# Antibody Fv variants against ribosomal silencing factor RsfS

Target, bacterial RsfS: MTQIHDPVRLTPQELARLAAETAADAMATDIQVLDLTRFTPFFDLFVVCTADNTRQLRALVTHLSEALDEAGATQLRVEGEPETGWVILDYGSVVIHLFTPDQRSYYRLEEHWASAPRVLVIQ

Starting Fv: VH: QVQLVQSGAEVKKPGSSVKVSCKASGYTFSLYAISWVRQAPGQGLEWIGGILILLGKINYNAKFQGRVTITVDKSTTTAYMELSSLRSEDTAVYFCARIDDLISNRGMDVWGQGTTVTVSS VL: DIQMTQSPSSLSASVGDRVTITCKASQSVYELLAWYQQKPGKAPKFLIYAADKRASGVPDRFSGSGSGTDFTLTISSLQPEDFATYFCQQLSSLPLTFGQGTKLEIK

The predicted pose of the binder on its target:
Amino acid sequence: MTQIHDPVRLTPQELARLAAETAADAMATDIQVLDLTRFTPFFDLFVVCTADNTRQLRALVTHLSEALDEAGATQLRVEGEPETGWVILDYGSVVIHLFTPDQRSYYRLEEHWASAPRVLVIQ
Amino acid sequence: QVQLVQSGAEVKKPGSSVKVSCKASGYTFSLYAISWVRQAPGQGLEWIGGILILLGKINYNAKFQGRVTITVDKSTTTAYMELSSLRSEDTAVYFCARIDDLISNRGMDVWGQGTTVTVSS
Amino acid sequence: DIQMTQSPSSLSASVGDRVTITCKASQSVYELLAWYQQKPGKAPKFLIYAADKRASGVPDRFSGSGSGTDFTLTISSLQPEDFATYFCQQLSSLPLTFGQGTKLEIK
Repeated sequence: MTQIHDPVRLTPQELARLAAETAADAMATDIQVLDLTRFTPFFDLFVVCTADNTRQLRALVTHLSEALDEAGATQLRVEGEPETGWVILDYGSVVIHLFTPDQRSYYRLEEHWASAPRVLVIQ
Repeated sequence: QVQLVQSGAEVKKPGSSVKVSCKASGYTFSLYAISWVRQAPGQGLEWIGGILILLGKINYNAKFQGRVTITVDKSTTTAYMELSSLRSEDTAVYFCARIDDLISNRGMDVWGQGTTVTVSS
Repeated sequence: DIQMTQSPSSLSASVGDRVTITCKASQSVYELLAWYQQKPGKAPKFLIYAADKRASGVPDRFSGSGSGTDFTLTISSLQPEDFATYFCQQLSSLPLTFGQGTKLEIK
């Protein structure tokens, strides 16, 4: 009897961890996973990563998108272009922010989210 | 100066539609959310829905799902709320409001002046 | 939906009085609670966010407290311009919901 195989559905926490680890493997730095569940009804987790330059940012977008697709995650949309230095990968309850260093400093997102618990940090 | 300026008052017949505009100025439009809230005469505040502009993500109050459409025009920094199949119960003042930083979600820190919509025969 | 219930629905007070308004959520909203002031014919004005933090330009006589389900707005010494309707709002869960309002009238 052949068993019907459904795709394994990642929890938001599993998806965020996979994204952070994939980003680290792709040489992204200053990786943080923020727990937003007590701060906003719109999202569960943010993953924030830094790529050294726009070329690395483009490669990081591709690597993350491919790795998360293989893991069965559904990418709802991509916002921004690598040339701008800020790209957002939207997976619904998990949103991944990819920055170049100058854009990360300019928007100062960590200050806006200072109260949110960091559930994972990779230097 | 951060400002939300809404379109003028509307008088509508039951069964018709109304589209209210909300022009934003004095801040980076795409980095904030816009919500729509209404207030019937002598009544409290009711959240209709909102849009996280950067992501194009829209949430509606289920009470209005199927009758309300929220849109934005980034080039004119203007948000719109259209309510269809109007009833007399839809008579209210309609507000747009900016939510303070889409991530912080502190509250509705800047409000439009309100648009009175009257639905009568 | 999270129901927000304010008490009292209305009250009368004199200039200089200490006034307390409460807001109760039907389930925990953590600290994700805002307060607004609304005068007749005007849009609401942002007063308090995160249960206890004053918005920019809000006088020190306004303070908020609470977490979870029980919240309080206090006006420590009532001024003539404080006569208005006050609303709480939860921002923890969609749909965003408001309390029914508390009308503060001059005695």

Binder residues carry H: or L: for the heavy or light chain, and unprefixed residues belong to RsfS. Numbering is sequential along each chain and follows no antibody scheme.

The site includes a loop from Arg38 to Phe43, rich in phenylalanine, and strands where hydrophobic Trp86 and Ile88 lie alongside acidic Glu79 and Asp90. Helical residues, including Tyr107 and Trp113, lie nearby. Initially, the light chain meets the loop, while the heavy chain spans loop and strands. All structures and binding outcomes here are computed predictions rather than assay results.

1. Against the target, the H:D101F plus L:L32V mutant is predicted to perform far better than the starting Fv. In CDR-H3, H:Asp101 has no stable partner, whereas phenylalanine rests against Phe42. In CDR-L1, valine keeps leucine's contact with Phe39. Elsewhere, the H:Ile103 backbone gains a hydrogen bond to Trp113, and H:Leu54 leaves Trp86. Replacing a charge with a ring beside the aromatic loop plausibly helps, though neither swap is tested alone. This mutant becomes the working design.

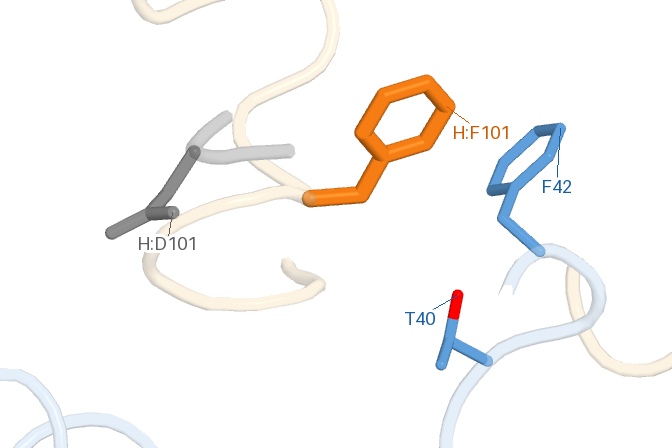
H:D101F near Thr40 and Phe42, with the old binder laid onto the new pose, the old side chain gray, the new one orange and target residues blue. Throughout, dashed lines are the polar contacts of just the one model drawn; the text goes by what most predictions agree on, which may be fewer bonds.

2. For H:L102Y, we'd expect binding to be far weaker than the working design's. H:Leu102 in CDR-H3 touches Phe43 and hydrogen-bonds through its backbone to Trp113. Tyrosine trades both for contacts with Ile88 and His97, suggesting that the larger ring cannot sit where leucine does. Leucine stays.

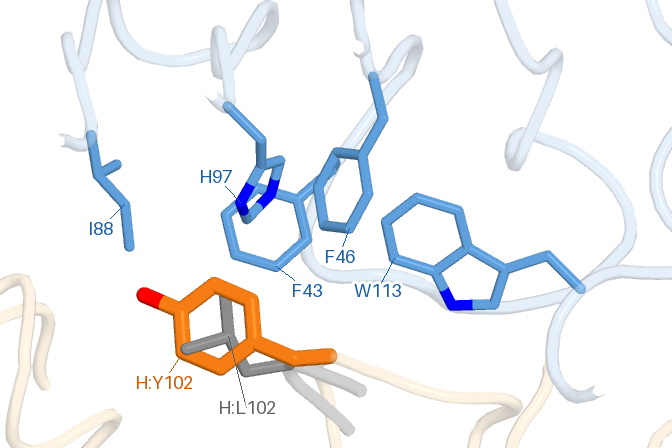
H:L102Y among Phe43, Phe46, Ile88, His97 and Trp113.

3. Between the working design and the H:S104P mutant, neither is predicted to be the better binder. The CDR-H3 serine only grazes His112 and Trp113, while proline packs against both and Phe39, and H:Leu102 reaches Leu109. However, hydrogen bonds from H:Ile103 to Trp113 and H:Asn105 to Phe39 disappear, perhaps cancelling the added packing. The swap is not kept.

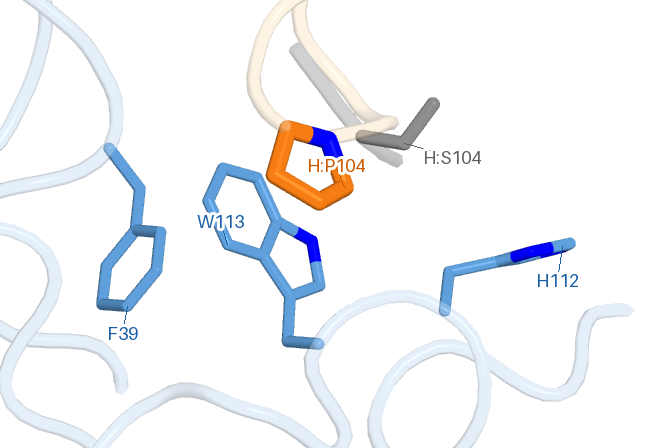
H:S104P beside Phe39, His112 and Trp113.

4. Carrying L:V32Y and L:S92L, the Fv is expected to bind far more weakly than the working design. Beforehand, L:Val32 lies against Phe39, and L:Ser92 in CDR-L3 brushes Thr40 and Pro41. The mutant cannot be placed reliably on RsfS, so its contacts offer no explanation. Two larger side chains may crowd the target loop. Both swaps are dropped.

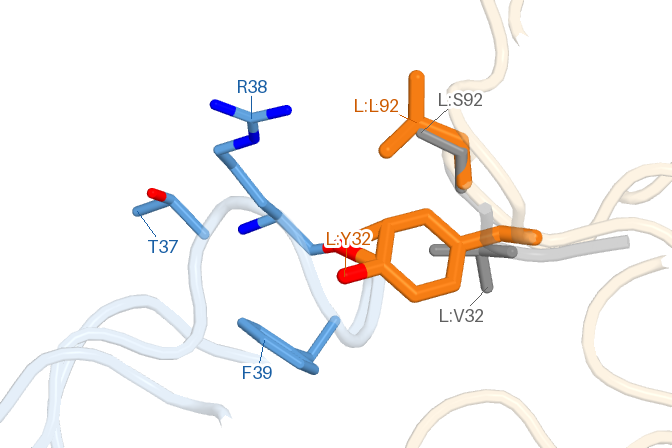
L:V32Y and L:S92L, shown with Thr37, Arg38 and Phe39.

5. The H:L31V plus H:N105D form is predicted to perform worse against RsfS than the working design. In CDR-H1, the shorter valine loses leucine's contact with Trp86. In CDR-H3, H:Asn105 hydrogen-bonds to the Phe39 backbone and touches Thr40 and Trp113, while aspartate merely skims Phe39 and Trp113. Its charged side chain cannot donate a hydrogen bond as the amide can. Either loss could be responsible, and neither swap is kept.

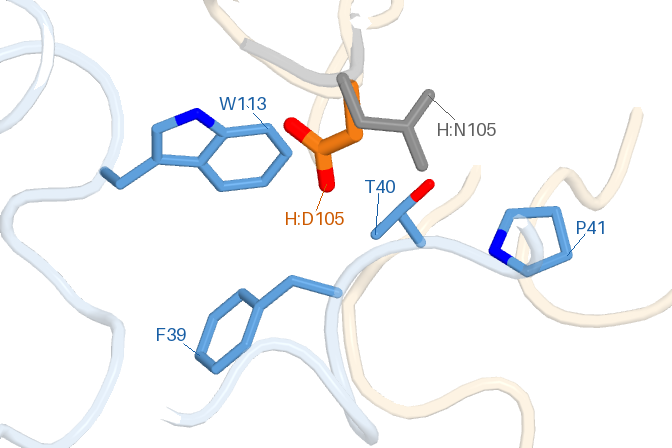
H:N105D with Phe39, Thr40, Pro41 and Trp113.

6. For H:K57R, we'd expect stronger binding than the working design's. H:Lys57 in CDR-H2 reaches Asp90 and Gly92 in the starting complex but has no consistent partner in the working design. Arginine forms a salt bridge with Asp90, hydrogen-bonds to the backbones of Phe42 and Gly92, and lies against Phe43 and Gly92. Its broad guanidinium group, with several donors, seems suited to linking these neighbours. The swap joins the working design.

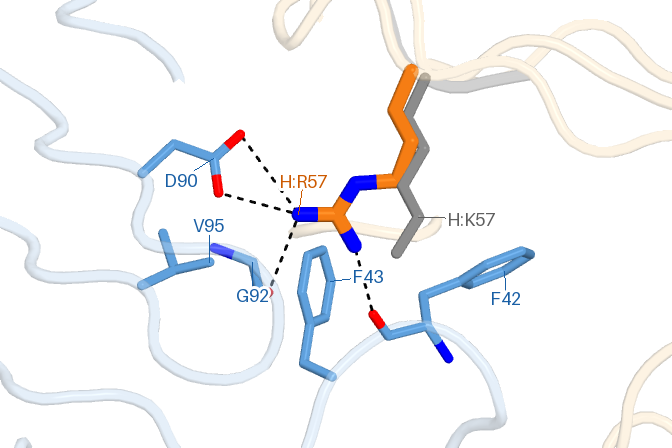
H:K57R among Phe42, Phe43, Asp90, Gly92 and Val95.

7. Of the working design and the H:N59D mutant, neither has the edge in predicted binding. H:Asn59 in CDR-H2 makes only glancing contact with Phe42, and aspartate makes no lasting contact, so little appears to be at stake. Asparagine stays.

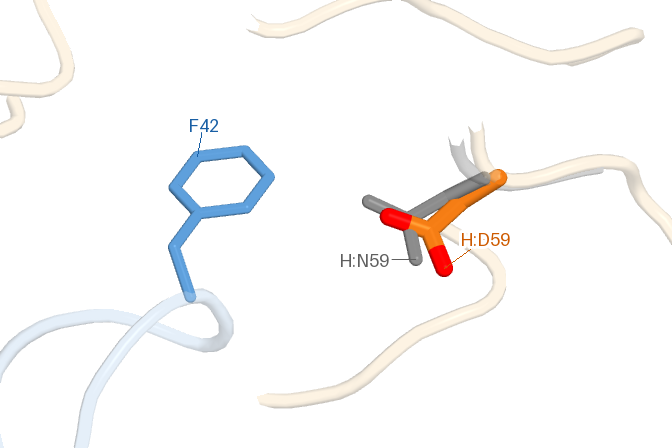
H:N59D, shown with Phe42.

8. Carrying H:L52Y, the Fv is modelled as a far weaker binder than the working design. Both side chains at this CDR-H2 position meet Phe42 and Phe43. Although H:Leu54 gains Trp86, CDR-H3 loses ground: H:Phe101 leaves Phe42, H:Leu102 leaves His97, and H:Ile103 loses its backbone hydrogen bond to Trp113. The ring may be displacing CDR-H3. The swap is dropped.

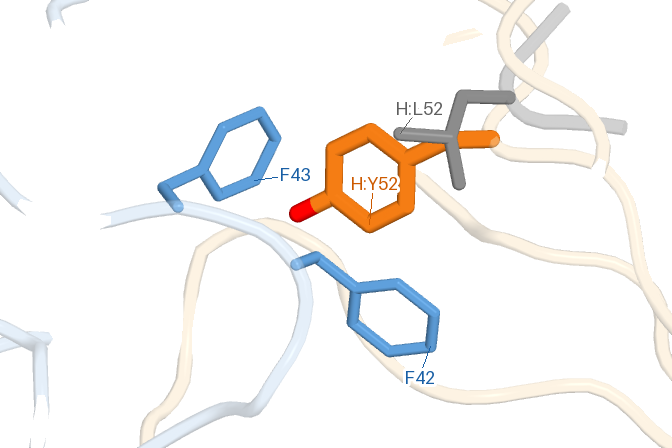
H:L52Y beside Phe42 and Phe43.

9. Against the target, the H:L52F form is predicted to perform far worse than the working design. Phenylalanine also retains Phe42 and Phe43, but the same CDR-H3 contacts vanish, despite new ones from H:Leu54 to Trp86, H:Phe101 to His97 and H:Leu102 to Leu109. This points to ring bulk, rather than tyrosine's hydroxyl, as the likely problem. Leucine stays.

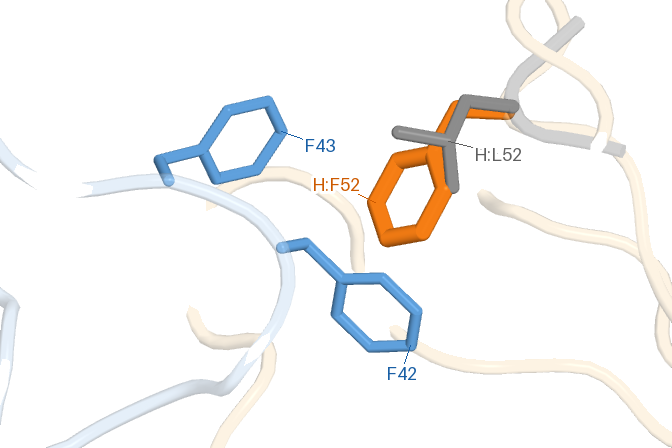
H:L52F beside Phe42 and Phe43.

10. For H:L52I with H:I99M, we'd expect binding on par with the working design's. H:Ile52 keeps Phe42 but loses Phe43, while H:Met99 in CDR-H3 reaches Phe42 from a previously unengaged position. H:Phe101 loses Phe42, and H:Asn105 loses Thr40. Packing seems to be redistributed without net benefit, and neither swap is carried forward.

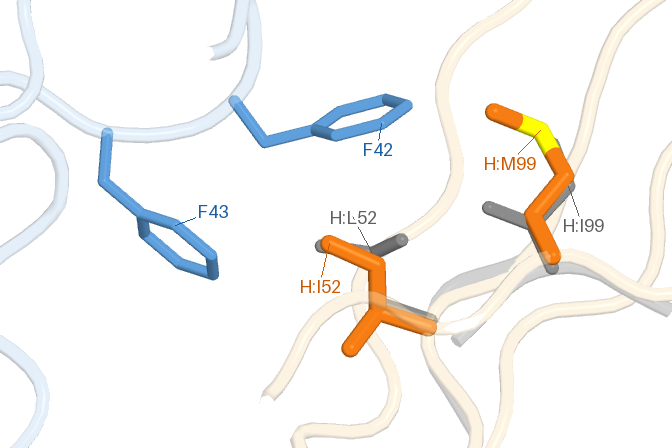
H:L52I and H:I99M with Phe42 and Phe43.

11. Of the working design and the H:L55D mutant, the better predicted binder is the working design. H:Leu55 in CDR-H2 lies against Phe43 and Asp90, with a backbone hydrogen bond to Arg77. Aspartate keeps only the Asp90 contact, bringing negative charges together, and H:Arg57 loses its salt bridge. These costs probably outweigh new contacts made by H:Ser30 and H:Leu54. The swap is dropped.

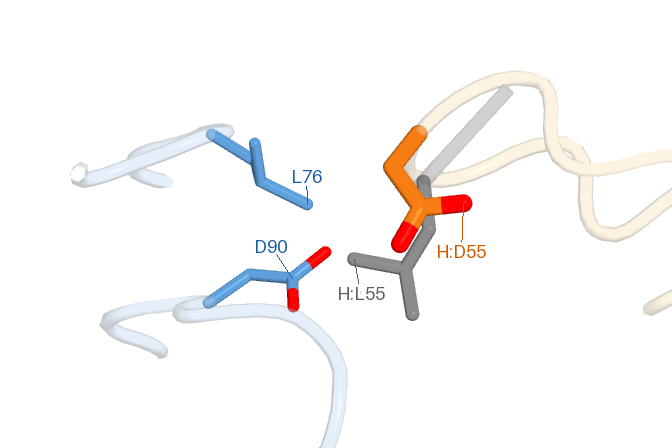
H:L55D near Leu76 and Asp90, with the old binder laid onto the new pose.

12. Carrying H:I103F, the Fv is expected to be a stronger binder than the working design. H:Ile103 in CDR-H3 touches His112 and hydrogen-bonds through its backbone to Trp113. Phenylalanine instead spreads across helical Tyr107, Leu109 and His112. Covering this largely hydrophobic patch apparently outweighs the losses, which include H:Leu102 packing with His97 and H:Asn105 with Trp113. The swap joins the working design.

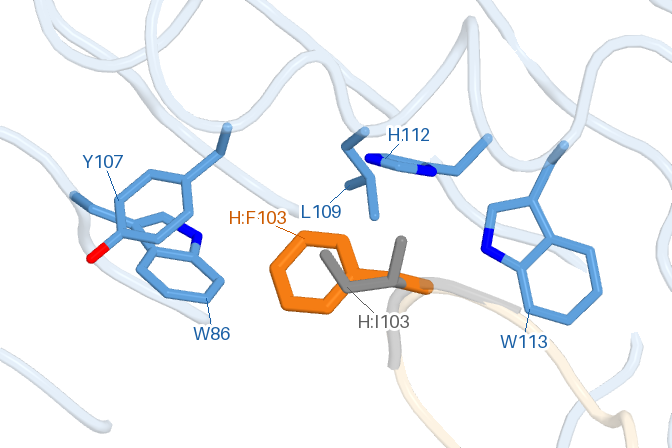
H:I103F among Trp86, Tyr107, Leu109, His112 and Trp113.

13. Against RsfS, the L:L91V form is predicted to perform on a par with the working design. Both leucine and valine at this CDR-L3 position only brush Thr40 and Pro41, so shortening the side chain probably changes little. Leucine stays.

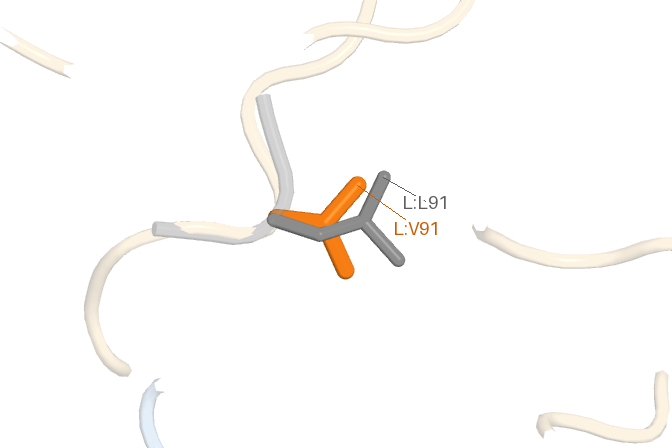
L:L91V, with no target residue close enough to be drawn.

14. For H:L102V with H:S104V, we'd expect far weaker binding than the working design's. H:Val102 preserves leucine's current Trp86 contact and backbone hydrogen bond to Trp113. H:Val104 grazes Trp113, as serine does, and also His112. Elsewhere, H:Phe103 gains a backbone hydrogen bond to Trp113, and H:Arg57 leaves Phe43. These contacts do not explain so large a drop, although two β-branched residues might strain CDR-H3. Neither swap is kept.

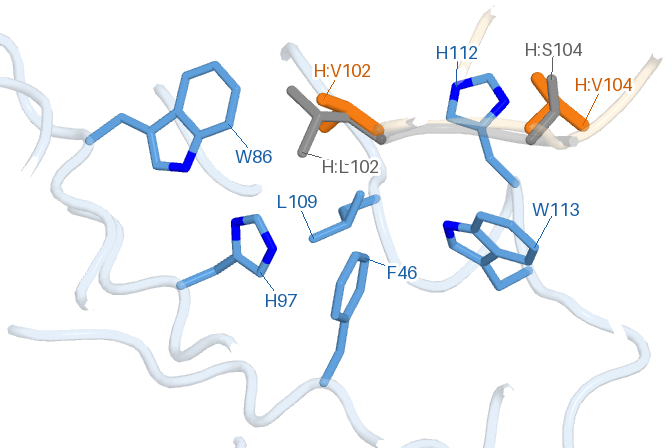
H:L102V and H:S104V with Phe46, Trp86, His97, Leu109, His112 and Trp113.

15. Between the working design and the H:L31I plus H:L54H mutant, predicted binding favors the working design. H:Ile31 retains only a trace of leucine's contact with Trp86. In CDR-H2, H:His54 keeps Glu79 and adds Ile88. Looser packing at Trp86 would echo mutant 5, but the histidine could also contribute. Both swaps are dropped.

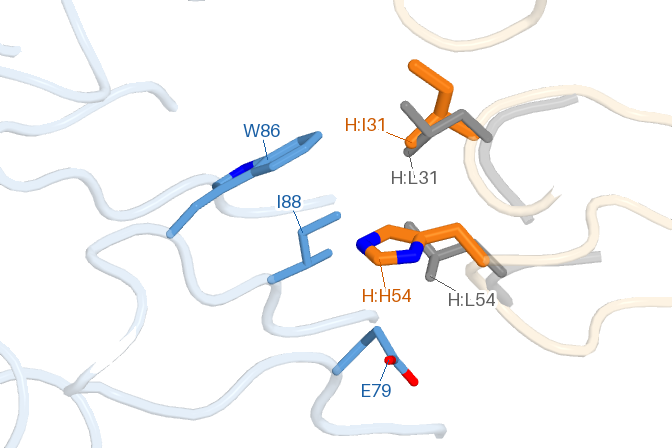
H:L54H and H:L31I with Glu79, Trp86 and Ile88.

The best design overall carries H:K57R, H:D101F, H:I103F and L:L32V. It has a confidently modelled interface and is predicted to bind far better than the starting Fv.

Final Fv: VH: QVQLVQSGAEVKKPGSSVKVSCKASGYTFSLYAISWVRQAPGQGLEWIGGILILLGRINYNAKFQGRVTITVDKSTTTAYMELSSLRSEDTAVYFCARIDFLFSNRGMDVWGQGTTVTVSS VL: DIQMTQSPSSLSASVGDRVTITCKASQSVYEVLAWYQQKPGKAPKFLIYAADKRASGVPDRFSGSGSGTDFTLTISSLQPEDFATYFCQQLSSLPLTFGQGTKLEIK

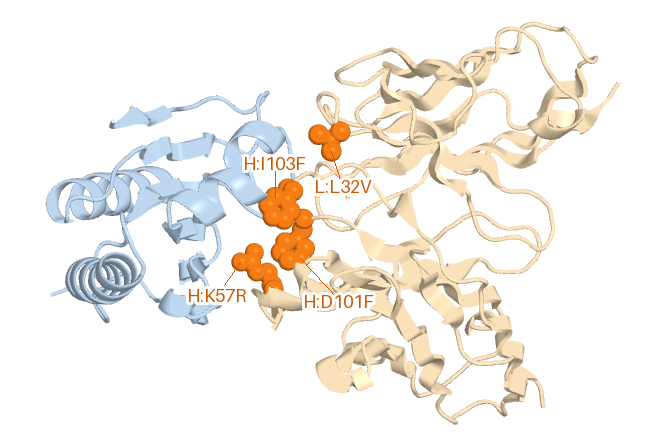
The whole final complex, with RsfS pale blue, the Fv pale orange and side chains that differ from the start as orange spheres.

The predictions favor hydrophobic cover of Phe42 and Phe43, supplied by aromatic H:Phe101 and aliphatic H:Leu52 and H:Leu55. They also favor a ring at H:103 for the helical patch, and arginine at H:57 for Asp90 and the nearby backbone. Leucines at H:31 and H:102 against Trp86, and a hydrogen-bond donor at H:105, appear worth keeping, though much of that evidence comes from paired swaps. L:Tyr30, L:Val32 and L:Leu94 complete the contact with the target loop.

Added bulk suits only some positions. The predictions argue against rings at H:52, tyrosine at H:102 and enlarging L:32 and L:92 together. They also disfavor paired valines at H:102 and H:104, and a negative charge at H:55 beside Asp90.